# A minibinder against a bacterial DUF5615 protein

A tyrosine on one helix of the target, a bacterial DUF5615 domain-containing protein, meets the starting minibinder through both a side-chain contact and a hydrogen bond to the binder's backbone.

Target sequence: MSIKFLLDENIPYALIDLLESRGFTVMHLKRIGKGGIRNGEVYEFAEKNKMWIITRDADFQNIKKFNTYNVAGIILIKLTLTKTDYLLKSLKRFLDKYNDKLSEKRLIIVEDYVVRVY

Starting binder: QDDDDDGNVVEGFSDEDLREVISVFKEEFEKLGLGKEFDRLAKRLGLKKLAKRSRRVIRAVRKGDPAYKDLLQ

In silico complex, binder last:
Amino acid sequence: MSIKFLLDENIPYALIDLLESRGFTVMHLKRIGKGGIRNGEVYEFAEKNKMWIITRDADFQNIKKFNTYNVAGIILIKLTLTKTDYLLKSLKRFLDKYNDKLSEKRLIIVEDYVVRVY
Amino acid sequence: QDDDDDGNVVEGFSDEDLREVISVFKEEFEKLGLGKEFDRLAKRLGLKKLAKRSRRVIRAVRKGDPAYKDLLQ
Repeated sequence: MSIKFLLDENIPYALIDLLESRGFTVMHLKRIGKGGIRNGEVYEFAEKNKMWIITRDADFQNIKKFNTYNVAGIILIKLTLTKTDYLLKSLKRFLDKYNDKLSEKRLIIVEDYVVRVY
Repeated sequence: QDDDDDGNVVEGFSDEDLREVISVFKEEFEKLGLGKEFDRLAKRLGLKKLAKRSRRVIRAVRKGDPAYKDLLQ
């Protein structure tokens, strides 16, 4: 029931505050001393801890890898603008409208004007 | 087929959400010196098409791709 997020090293720290304010448990790879680890290691860490990965790295949209690891889920950020404020607004909108999509293992892609759920 | 068709479930944005995204893209057009061009597109395109066209223009300008000029027509 409690959802846990693992933020990839390139995700702004400000997203931690947003997610924690919503009652989620959050880890950030850089803060736990795991900045720069390989994508396979990110998958393994998330699998061990049953976490949702939030990342901007398009390698995480690979369906074969997604199906290989028993992670809680993946949110891939595919926004056109890299500004922190825009990312926060987009994620806040996602959480407000699509929170029910986090109840099952899913690959979710947050784009500028659509959310794709696999 | 384009990238928009590869998902099992596509969740679209409401008009109010689209306006928020479009407002952000308008600010980016202003920074690029394309404010008049944005206003022209906004007069003739619906919200979803405007968001799509605006995204394409921004991406093309960032790549230095002169095709963005065609997208502004």

That tyrosine is Tyr98. All mutations are in the 73-residue binder, and any higher residue number belongs to the target. Structures and changes in binding are all predicted, not measured. Each variant is compared with the working design and replaces it only if it does better.

## Helix contacts around target Tyr86 and Thr80

Would you expect valine 24 to aspartate to loosen the binder's hold?

Prediction: No, the modelled hold tightens, and the mutation is kept. On helix 1, Asp24 preserves valine's contact with target Tyr86 and adds a salt bridge to Lys89, which probably outweighs repulsion from nearby Asp85.

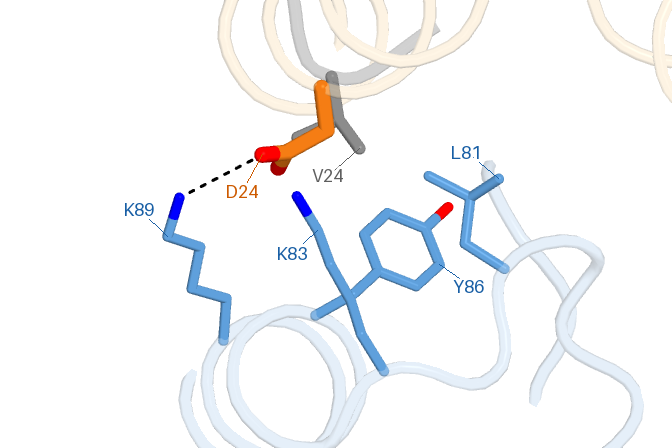
Valine 24 to aspartate, with the old side chain gray, the new one orange, and target residues including Tyr86 and Lys89 blue. Here and below, any dashes link polar atoms that lie close in one sampled model; the text counts only contacts that most of the models share.

Is arginine 55 to tyrosine a help, a hindrance, or neither?

Prediction: A major hindrance to computed binding. From helix 3, Arg55 rests against target Thr80 and Tyr113 and hydrogen-bonds to the latter. The variant cannot be placed reliably on the target, so tyrosine's contacts are unknown.

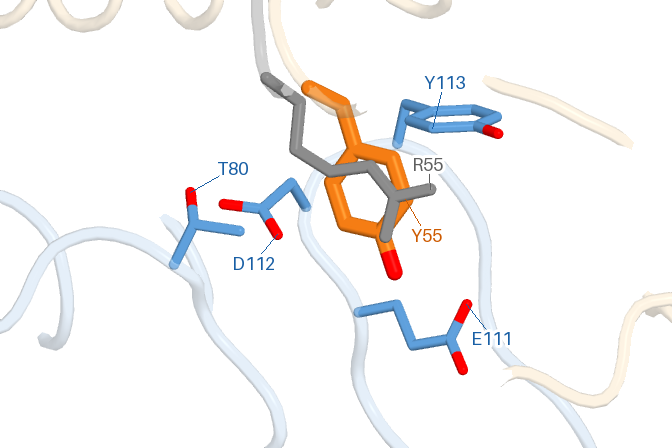
Arginine 55 to tyrosine, with target Thr80, Asp112 and Tyr113.

## The strand and loop beside target Tyr98

How does glutamate 11 to tyrosine look for binding?

Prediction: Promising, as predicted binding improves, and Tyr11 joins the working design. Glutamate at this strand position touches only target Tyr98. Tyrosine also lies against Lys101 and Val117, hydrogen-bonds to Lys101 and pairs its backbone with Val115, while binder Val9 pairs with Val117. The ring plausibly fills this patch and steadies the adjoining strands.

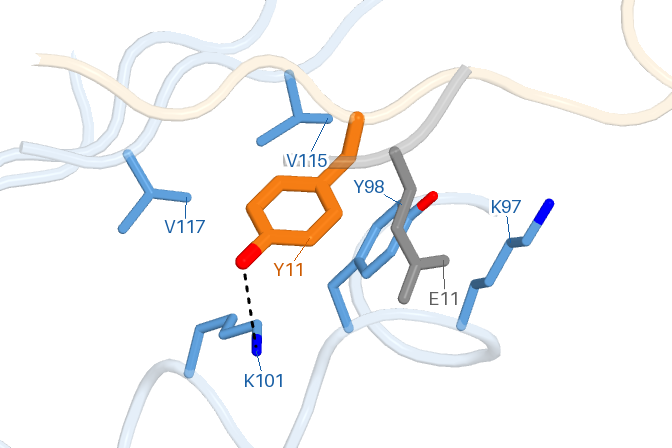
Glutamate 11 to tyrosine, with target Tyr98, Lys101, Val115 and Val117.

What's the binding verdict on glycine 12 to isoleucine?

Prediction: Unfavorable, with weaker binding expected. The loop glycine's backbone hydrogen bond to target Tyr98 gives way to an isoleucine contact with Val114. Binder Phe13 also leaves Tyr98, gaining contacts at Asp112 and Tyr113. Glycine may permit a loop shape that a branched residue resists.

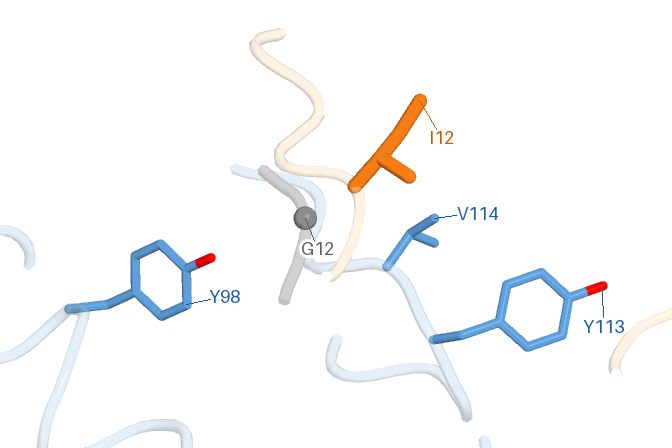
Glycine 12 to isoleucine, with target Tyr98, Tyr113 and Val114.

Is tyrosine 11 to valine an improvement on the working design?

Prediction: No, a step backward. Valine retains the target Tyr98 contact and the backbone pairing with Val115, but seems too short to reach Lys101 and Val117.

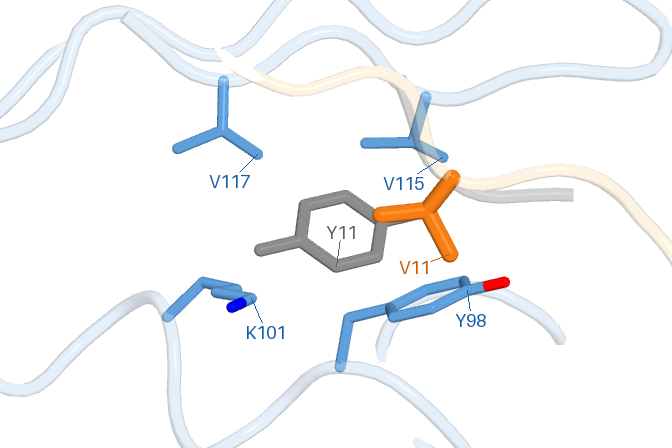
Tyrosine 11 to valine, with target Tyr98, Lys101 and Val117.

## Across the site, from target Thr80 to Lys101

Would you expect phenylalanine 25 to histidine to loosen the hold?

Prediction: Yes, the modelled hold loosens sharply. Phe25, on helix 1, nestles among target Thr80, Leu81, Tyr86 and Asp112. Histidine loses Thr80 and gains a hydrogen bond to Tyr86, apparently poor compensation for a larger, nonpolar ring.

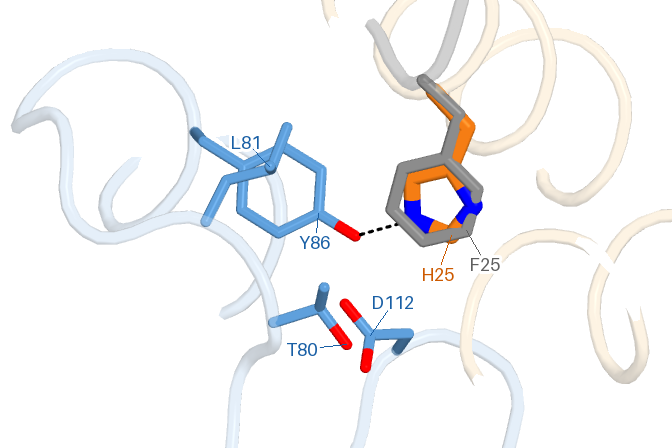
Phenylalanine 25 to histidine, with target Thr80, Leu81, Tyr86 and Asp112.

Does tyrosine 11 to arginine help, hinder, or do neither?

Prediction: It hinders computed binding. Arginine gives up tyrosine's packing and only grazes target Tyr98, Val114 and Val115. The strand pairing shifts too: binder Val10 now bonds to Val115, and Val9 releases Val117. A positive charge may be unwelcome near Lys101.

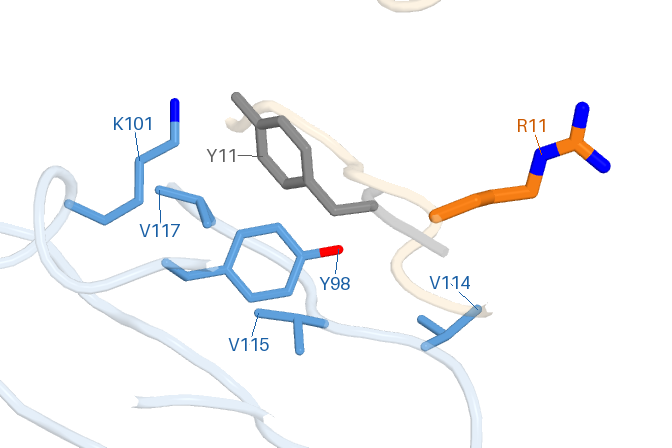
Tyrosine 11 to arginine, with target Tyr98, Lys101, Val114 and Val115.

How does arginine 62 to glutamate look?

Prediction: Unremarkable, with predicted binding about the same, so Arg62 stays. This helix 3 arginine hydrogen-bonds to the backbone of target Thr80, which glutamate hardly reaches. That bond appears dispensable.

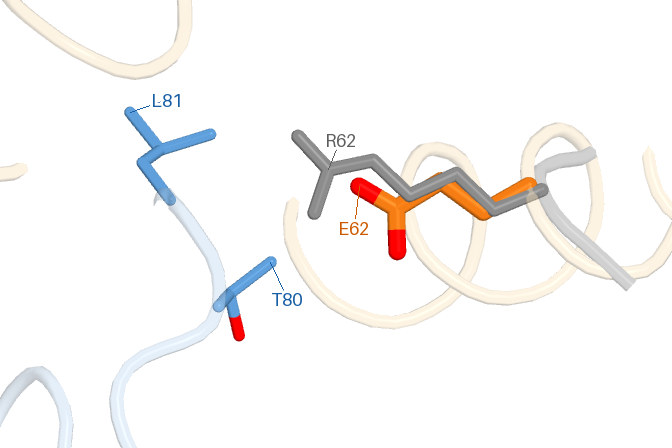
Arginine 62 to glutamate, with target Thr80 and Leu81.

What's the verdict on aspartate 17 to leucine?

Prediction: Unfavorable, as modelled binding weakens. Both residues touch target Arg93 from helix 1, but leucine cannot complement its charge. Binder Gly12 also loses its hydrogen bond to Tyr98, and Phe13 leaves Arg93 and Tyr98, suggesting that the neighboring loop is disturbed.

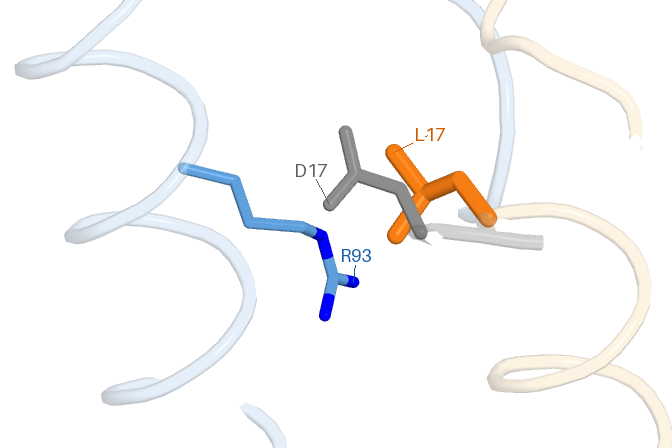
Aspartate 17 to leucine, with target Arg93.

Does tyrosine 11 to leucine improve on the working design?

Prediction: No, they are roughly equal, and Tyr11 stays. Leucine covers target Tyr98, Lys101 and Val117 and keeps the backbone pairing, without the hydrogen bond to Lys101. Filling the patch therefore seems to matter more than that bond or aromaticity.

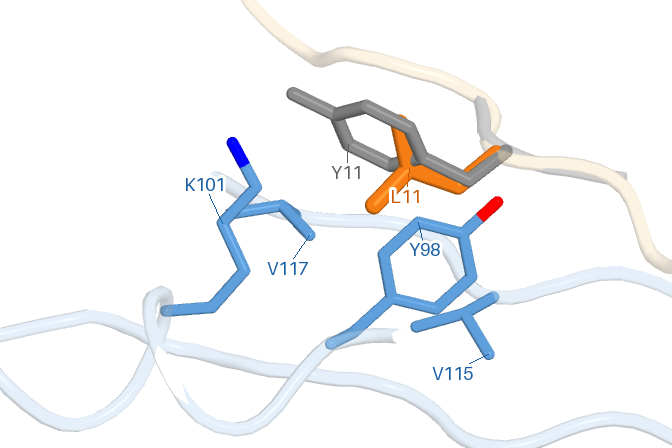
Tyrosine 11 to leucine, with target Tyr98, Lys101 and Val117.

Would you expect glutamate 28 to valine to loosen the hold?

Prediction: Yes, the computed hold loosens. Both side chains touch target Leu81, so the contacts leave this unexplained. Valine's low preference for helices might unsettle helix 1.

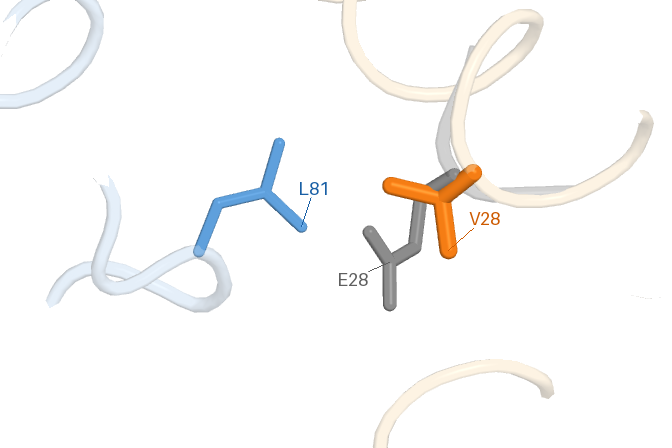
Glutamate 28 to valine, with target Leu81.

Is isoleucine 58 to leucine a help, a hindrance, or neither?

Prediction: Neither, really, and Ile58 stays. Isoleucine meets target Thr80 and Leu81 from helix 3, whereas leucine meets only Thr80. This position seems to tolerate either nonpolar shape.

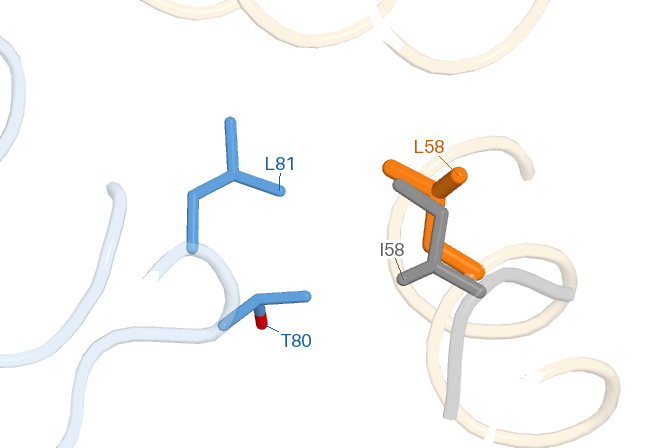
Isoleucine 58 to leucine, with target Thr80 and Leu81.

## Along the target strand bearing Val117

How does asparagine 8 to tyrosine look for binding?

Prediction: Promising, with stronger binding expected, and Tyr8 is carried forward. In the loop before the binder's strand, asparagine touches only target Tyr118. Tyrosine also reaches Ile109, Arg116 and Val117, its broad ring probably burying more nonpolar surface.

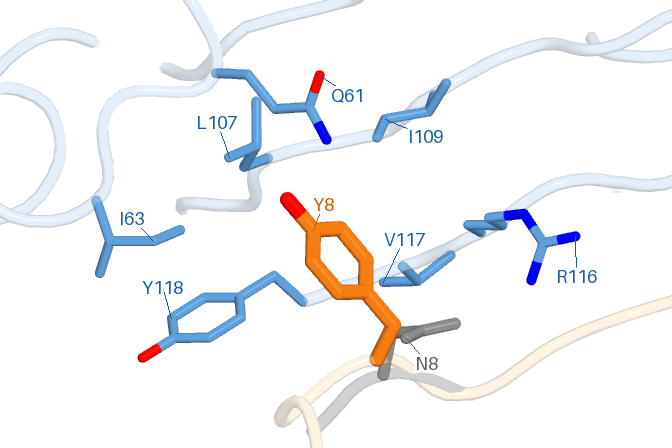
Asparagine 8 to tyrosine, with target Ile109, Arg116, Val117 and Tyr118.

What's the binding verdict on tyrosine 11 to lysine?

Prediction: Unfavorable, with far weaker modelled binding. Lysine keeps the target Tyr98 contact and backbone pairing, but loses Val117 and trades packing and hydrogen bonding with Lys101 for likely repulsion. Binder Tyr8 also loses Ile109 and Val117, and Gly12 its bond to Tyr98.

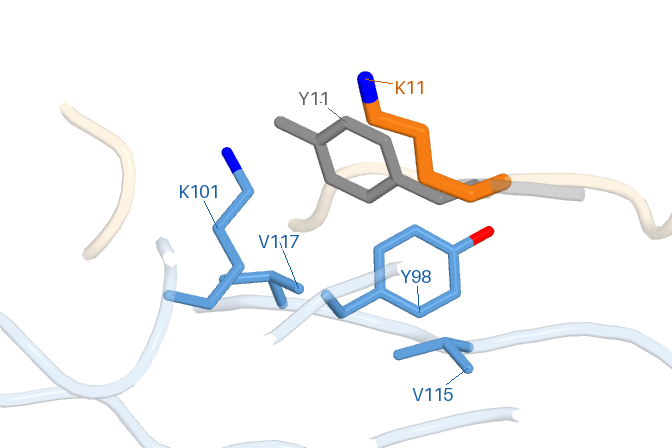
Tyrosine 11 to lysine, with target Tyr98, Lys101 and Val117.

## Helix 1 beside target Asp112 and Tyr113

Is leucine 18 to phenylalanine an improvement on the working design?

Prediction: No, a step backward. Either residue leans on target Tyr113, but in the variant binder Phe13 loses contact with Phe94, while Asp17 gains a salt bridge to Lys97. The bulkier side chain may nudge Phe13 out of place.

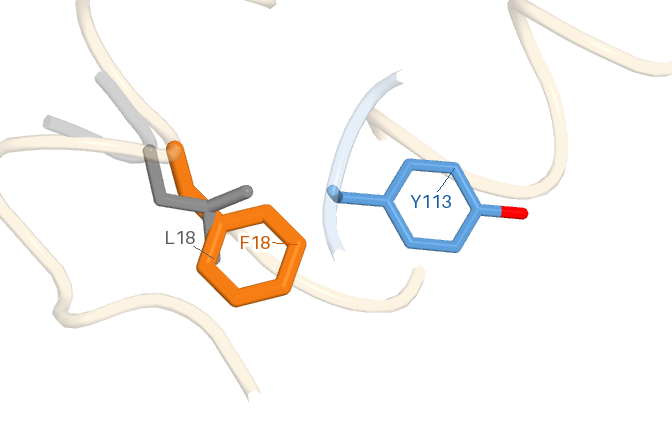
Leucine 18 to phenylalanine, with target Tyr113.

Would you expect valine 21 to isoleucine to loosen the hold?

Prediction: No, the computed hold is essentially unchanged, and Val21 stays. Isoleucine exchanges valine's contact with target Asp112 for Arg93 and Tyr113, while binder Leu18 loses Tyr113 and Phe25 loses Thr80. Gains and losses may cancel.

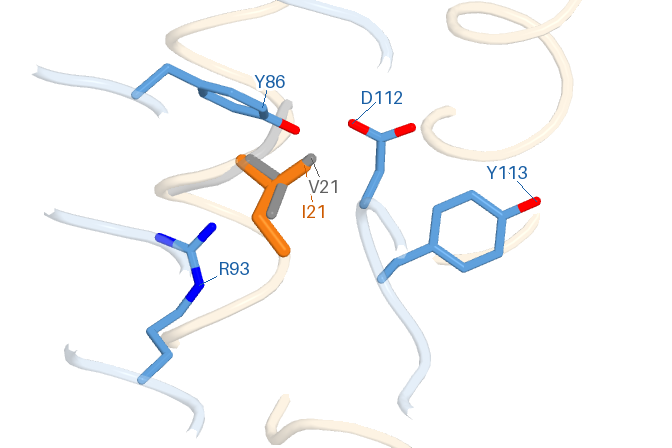
Valine 21 to isoleucine, with target Arg93, Asp112 and Tyr113.

## The whole interface

The best design combines valine 24 to aspartate, glutamate 11 to tyrosine and asparagine 8 to tyrosine. It is predicted to bind far better than the starting binder, and its interface is modelled with confidence.

Final binder: QDDDDDGYVVYGFSDEDLREVISDFKEEFEKLGLGKEFDRLAKRLGLKKLAKRSRRVIRAVRKGDPAYKDLLQ

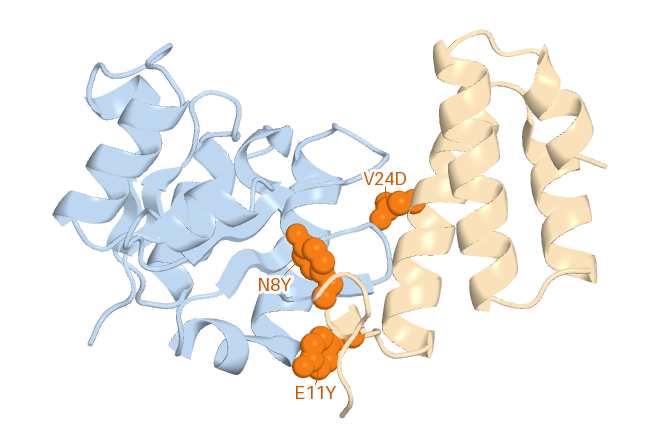
The final complex, with the target pale blue, the binder pale orange and the side chains that differ from the start as orange spheres.

The predictions favor a binder strand paired with target Val115 and Val117, supported by large, uncharged side chains: tyrosine at position 8, and tyrosine or leucine at 11. Glycine suits position 12, beside Phe13, which packs broadly but is untested. On the helices, they favor aspartates at 17 and 24 facing target Arg93 and Lys89, a nonpolar ring at 25, and arginine at 55 beside Asp112 and Tyr113. Positions 21, 58 and 62 tolerate the substitutions tried.

The same predictions argue against charged or short side chains at 11, isoleucine at 12, leucine at 17, phenylalanine at 18 and valine at 28. They weigh most heavily against lysine at 11, histidine at 25 and tyrosine at 55.